Minibinder design review: the C-terminal region of a Flavobacteriaceae TonB protein

Target sequence: MKTKIILITLLMTTLSVFSQISPDITVTNEKFDPKTVAVPFVVLDEAPRFKKCKKITGNQLKKCFENHLNDFILNEIKYPEPYEKDALSARVFVAFKINRKGEIIDIKTRSNQKEKELFEKEVIRIINTIPKLKAGKHKGQKVTTSYSTVVTIAIQ

Starting binder sequence: MELKDIFSILIYIWLNDLEDIISYEEFDKLISVVQDHYDKHGSVSESFVEDYLSENPSFIEIYIYFREILEQ

Here is the predicted structure of the unmutated complex.
Amino acid sequence: MKTKIILITLLMTTLSVFSQISPDITVTNEKFDPKTVAVPFVVLDEAPRFKKCKKITGNQLKKCFENHLNDFILNEIKYPEPYEKDALSARVFVAFKINRKGEIIDIKTRSNQKEKELFEKEVIRIINTIPKLKAGKHKGQKVTTSYSTVVTIAIQ
Amino acid sequence: MELKDIFSILIYIWLNDLEDIISYEEFDKLISVVQDHYDKHGSVSESFVEDYLSENPSFIEIYIYFREILEQ
């Protein structure tokens, strides 16, 4: 317990040491470490980029990402054949991350359909085929981005 | 803030942190309430969502996370 006693003694004797430590607390970045923090897309400074978005800046970048993602899903979706079924619709909630290399990781899905494995598997397959992106940025640093949306599948 | 941004935040919170304690049916009801408000009024405000979340005990944890995200 020698270090704890020394810290108490130093606290009582030298205010200048605490001043040096205290002013630098804002630089510790303990609340924001770009290597470990996943930043939600909605509050992100700079969205991840599809190749077609590489020249887009500012407010339009998030829209460019969302529009190309929606187009990608729509073009890649293969409607599962329902076994002994009428036409079905499904709402698939999806979340995934885009890491600091622009790669998709940590895909999560949920659906309410009894064939949920078919619809969720198809959404997971599509998301896994997204081409490598340019990573998002927050506070000037490449970060992991958390993205979430709903995919509505209507078979008819 | 647009409807899609509100949904993105709510889905993010639920799927990452609260799926084990808030059922799909409860969460889908929340999404439907927000959608119905938008359909009726042509818009949905952050304050409408905050009020609904805070007034419903099942969604208090979503409310806390929702405010934390918006306050960043």

The site centers on target strands bearing R91, F93, R110 and S146 to V150, flanked by helical V42 and E66. Binder helix 1 runs across it, and helix 2 sits over target F93. Nothing here is measured; every structure and effect is predicted. Each design makes substitutions in the parent sequence, the best binder so far, and is judged against it.

1. Were the binder to take on D5->Y and Y12->F, the predicted result would be weaker binding. Y5 replaces a like-charge approach to target E66 with a hydrogen bond, and F12 keeps the tyrosine's contacts with target P40, S146 and S148. However, the pose shifts and binder K4 stops packing against E66. The responsible substitution is unclear.

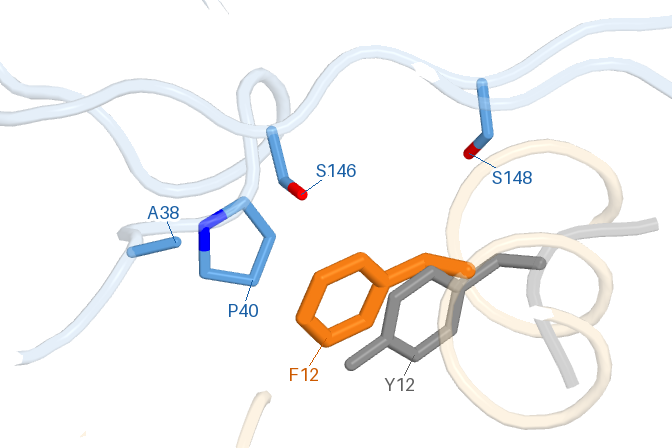
Y12->F near target P40, S146 and S148, with the old side chain gray, the new orange and target residues blue. Dashes in these pictures mark polar contacts in a single prediction; only those that persist from model to model count as bonds in the text.

2. I31->L and S32->R in the binder are expected to leave affinity intact. Leucine rests on target F93 as isoleucine does, suggesting that either aliphatic shape serves. S32 only grazes target R91, and arginine finds no lasting partner.

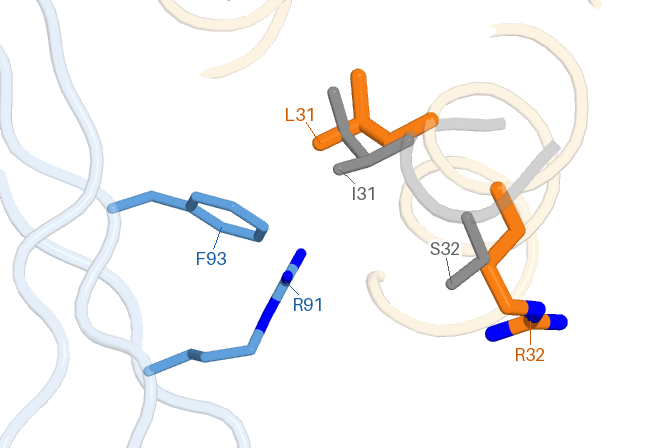
I31->L and S32->R with target R91 and F93.

3. Y24->A with F27->M is expected to leave binding about as is. Both helix 2 positions largely lose their packing on target F93, and position 24 also withdraws from target R110, S111 and N112. Binder D28 gains contacts with target R91 and N112, which may compensate.

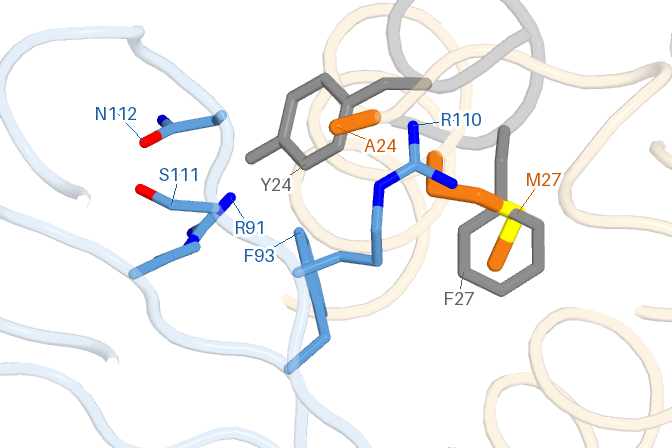
Y24->A and F27->M with target F93, R110, S111 and N112.

4. The predicted effect of S8->L and Y24->Q on binding is a large reduction, with no reliable pose. Leucine cannot make the serine's hydrogen bond to the target S148 backbone, and glutamine puts a polar group where tyrosine covers target F93. Either could be responsible.

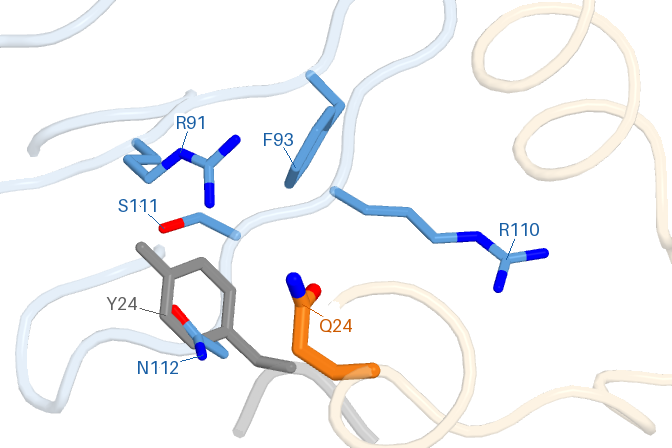
Y24->Q with target F93, R110, S111 and N112.

5. After I9->Y and Y24->K, the binder is predicted to show a large loss in affinity, and it cannot be placed with confidence. Tyrosine may be too bulky where I9 meets target V42, while lysine would bring positive charge near target R110. Since alanine is tolerated at 24, polarity is a likelier problem there than the missing ring.

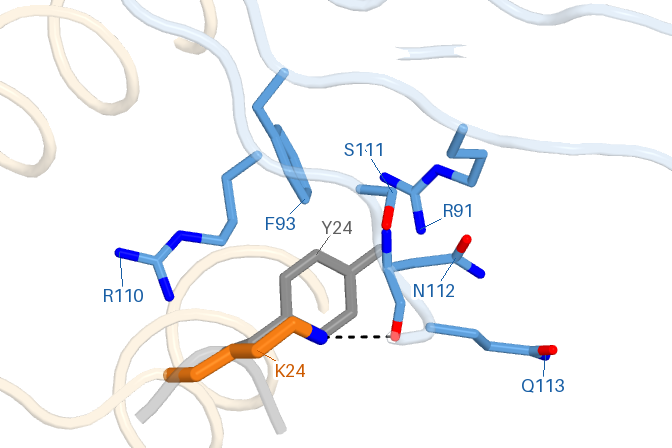
Y24->K with target R91, F93, R110 and N112.

6. Were the binder to take on D5->L and I11->V, the computed result would be improved binding. Leucine removes the negative charge beside target E66 and packs on target F41. Valine keeps target F93, S148 and T149, while binder F7 takes over target V150 and binder E2 forms a salt bridge with target K63. Charge relief may help, although design 1 also removes that charge without a net gain. This becomes the parent sequence.

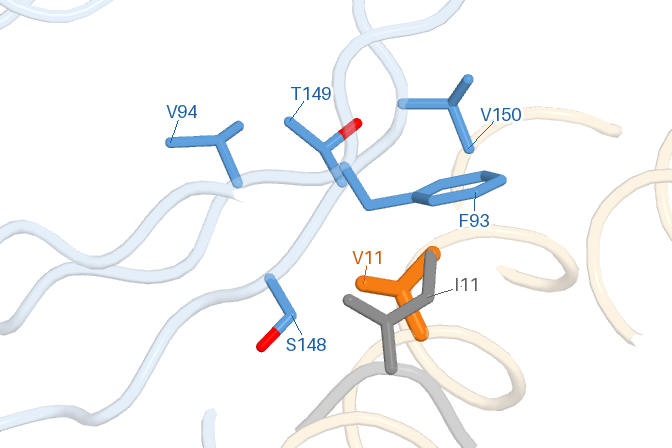
I11->V with target F93, S148, T149 and V150.

7. F27->L and D28->M in the binder are expected to lower affinity sharply, leaving no credible pose. In the parent sequence, F27 lies against target F93, and D28 holds target R91 through a salt bridge and a backbone hydrogen bond. Because design 3 tolerates methionine at 27, losing the aspartate is the stronger suspect.

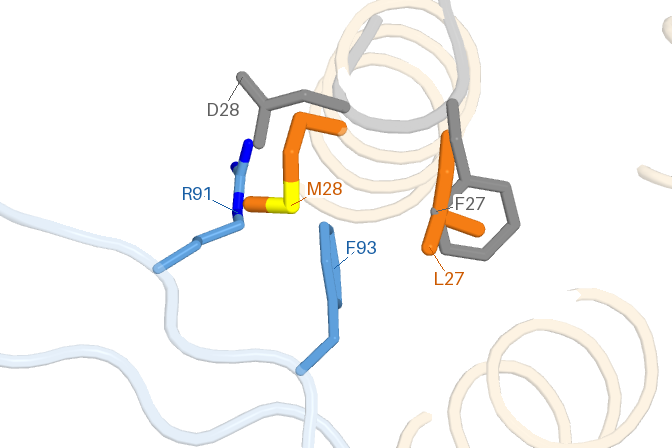
F27->L and D28->M laid onto the parent's pose, with target R91 and F93.

8. Y24->I with E61->K is expected to improve binding. Isoleucine gives up the tyrosine's hydrogen bonds to the backbone of target R91 and N112, but packs against target F93, R110, S111 and N112. A compact nonpolar group plausibly suits this patch. Position 61, in helix 4, has no steady target contact, though an indirect contribution is possible. Both substitutions enter the parent sequence.

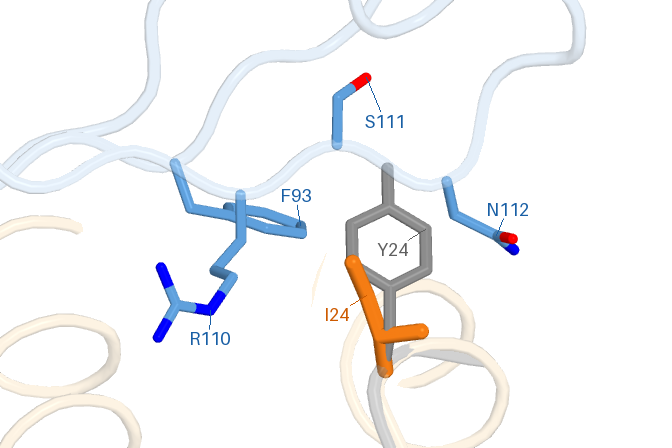
Y24->I with target F93, R110, S111 and N112, the old binder laid onto the new pose.

9. The modelled effect of E2->M and E68->M on binding is neutral. M2 still touches target K63 but cannot form the salt bridge, while M68 gives helix 4 a new contact with target S22. These peripheral changes may cancel, or both may matter little.

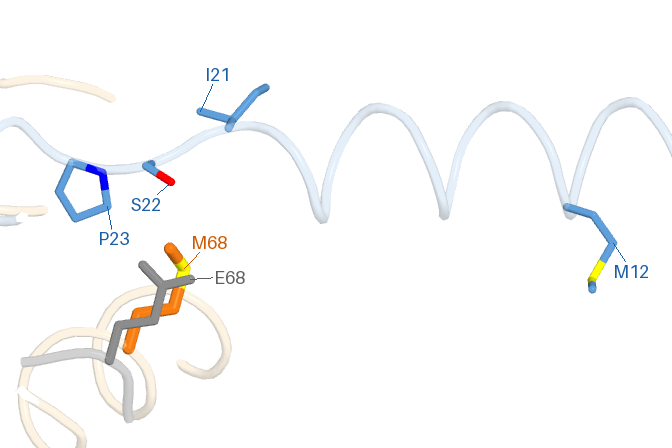
E68->M with target I21, S22 and P23.

10. After I31->F and Y63->F, the binder is expected to show a loss in affinity. F31 meets the same target residues as isoleucine (R91, F93 and V150), and binder position 63 stays off the interface. The contacts do not explain the loss, though a ring may fit less well than an aliphatic group at 31.

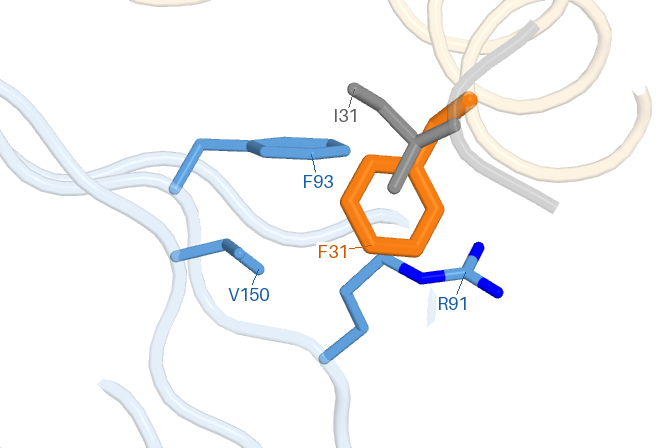
I31->F with target R91, F93 and V150.

11. Were the binder to take on L5->Q and R67->M, the predicted result would be essentially unchanged binding, despite a shifted pose. L5 by now only brushes target V42 and E66, and glutamine only brushes E66. Binder position 67 has no steady contact either way. Position 5 apparently need not be hydrophobic.

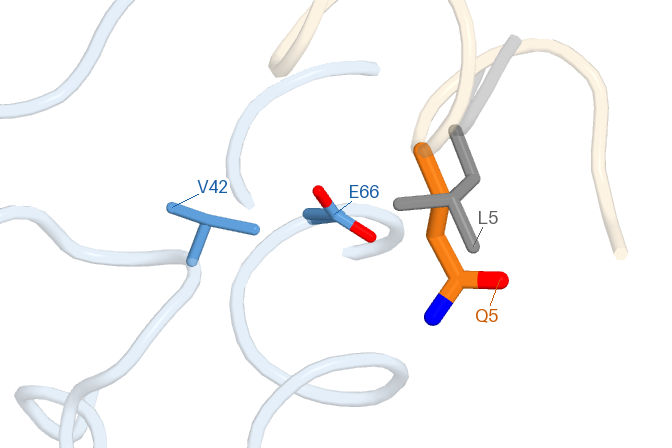
L5->Q with target V42 and E66.

12. I31->E and D51->E in the binder are expected to lower affinity greatly, and no dependable pose emerges. D51->E is conservative and lies off the interface in helix 3. The likelier cause is a carboxylate replacing nonpolar packing on target F93 and V150, even with target R91 nearby.

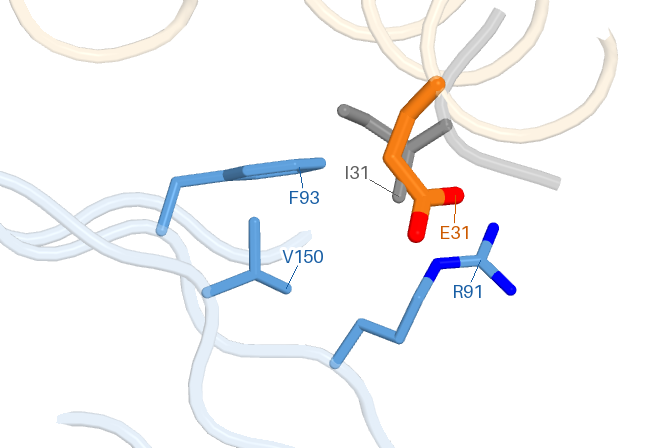
I31->E with target R91, F93 and V150.

13. F27->K with Q72->E is expected to weaken binding severely, with the binder's placement uncertain. Both put charge against hydrophobic surface: position 27 faces target F93, and terminal position 72 touches target V43. Lysine may also disturb the binder's own packing, but the two effects cannot be separated.

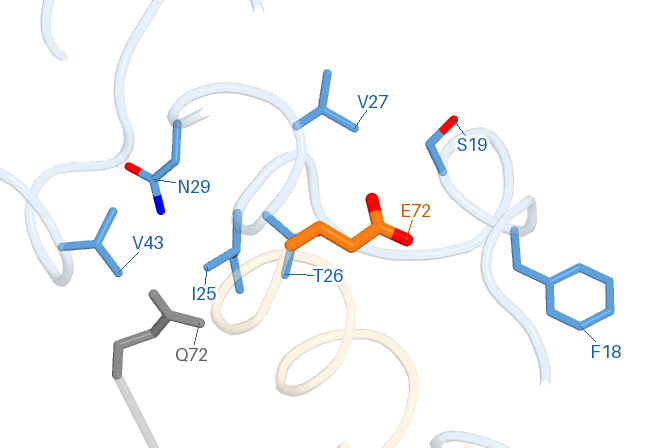
Q72->E laid onto the parent's pose, with target I25, T26, V27 and V43.

14. The predicted effect of S8->K and D17->E on binding is neutral. The pose shifts, and K8 trades the serine's hydrogen bond to target S148 for a salt bridge with target E66 and packing on target V42 and Y147. E17 reaches target I25, while binder E2 and K4 lose contacts. The serine thus seems replaceable when another polar interaction is available, which leucine in design 4 cannot supply.

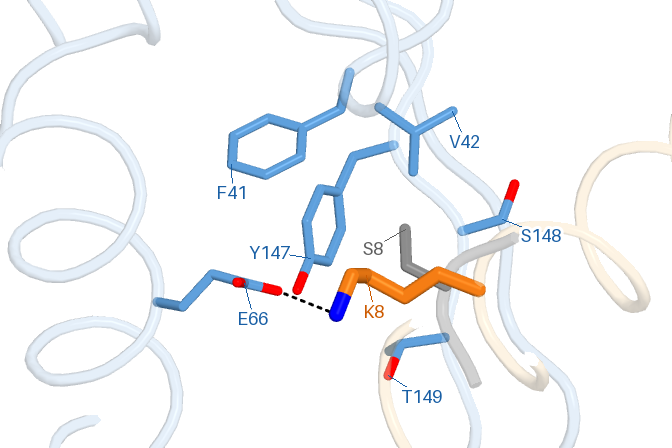
S8->K with target V42, E66, Y147 and S148.

15. After K4->Q and F7->L, the binder is computed to show parity in affinity with the parent sequence. Glutamine keeps target E66 but loses target N70, and leucine still covers target V150. Neither the charge at 4 nor the ring at 7 appears essential.

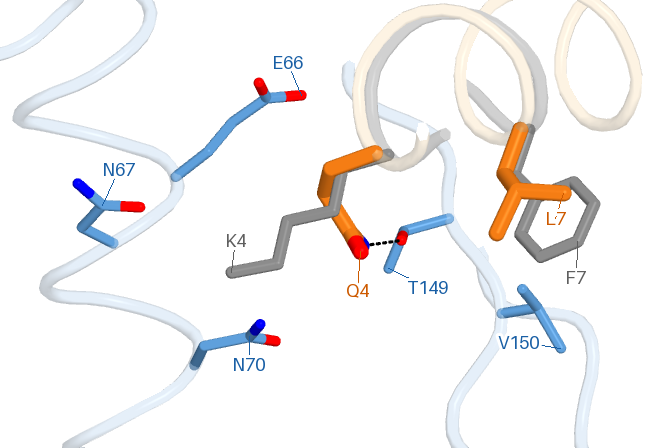
K4->Q and F7->L with target E66, N70 and V150.

16. Were the binder to take on V11->A and E19->Q, the predicted result would be no appreciable change in binding. Alanine loses target F93 but retains target S148 and T149. Glutamine replaces the salt bridge to target R110 with a hydrogen bond, so a neutral polar partner may suffice.

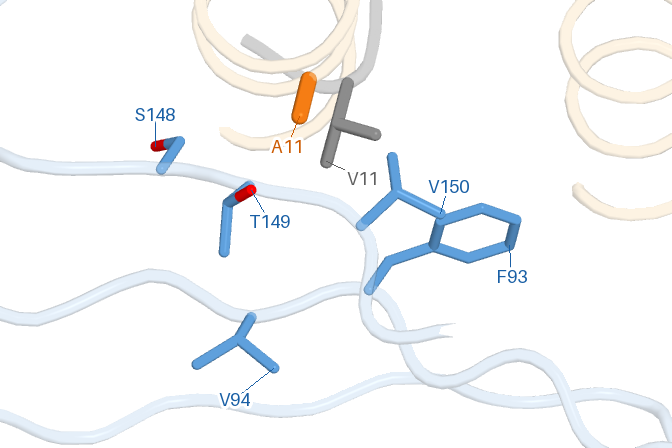
V11->A with target F93, S148 and T149.

The best design overall is design 8, carrying D5->L, I11->V, Y24->I and E61->K. Its predicted binding is far better than the starting binder's, and its interface is modelled with confidence.

Final binder sequence: MELKLIFSILVYIWLNDLEDIISIEEFDKLISVVQDHYDKHGSVSESFVEDYLSENPSFIKIYIYFREILEQ

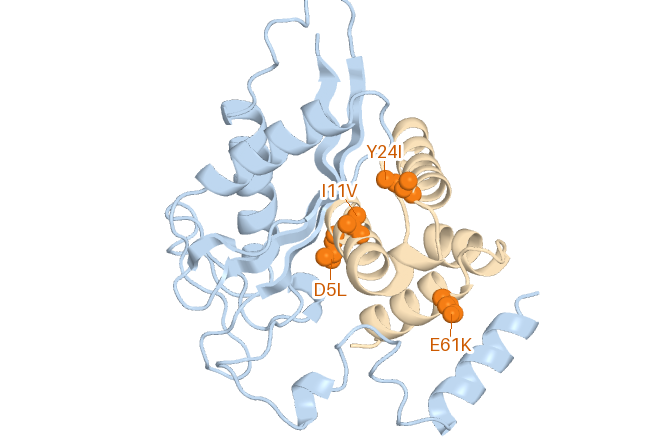
The final complex, with the target pale blue, the binder pale orange and side chains that differ from the start as orange spheres.

The predictions favor a nonpolar cover over target F93, built from binder positions 11, 14, 24, 27 and 31. They favor a small aliphatic residue at 11, isoleucine at 24, phenylalanine or methionine at 27, and isoleucine or leucine at 31. Beside this cluster, they favor keeping binder D28 paired with target R91 and a polar residue at 19 facing target R110. Along helix 1, position 8 suits a polar partner for target S148 or E66, position 7 a hydrophobic contact with target V150, and position 5 leucine or glutamine. Binder positions 2 and 4 appear more forgiving.

The choices to avoid are polar or charged side chains at 24, 27 and 31, and loss of the aspartate at 28, all of which accompany large predicted losses. Leucine at 8 and aromatic residues at 5, 9 or 31 also warrant caution. Since substitutions come in pairs, each single-position preference remains an inference.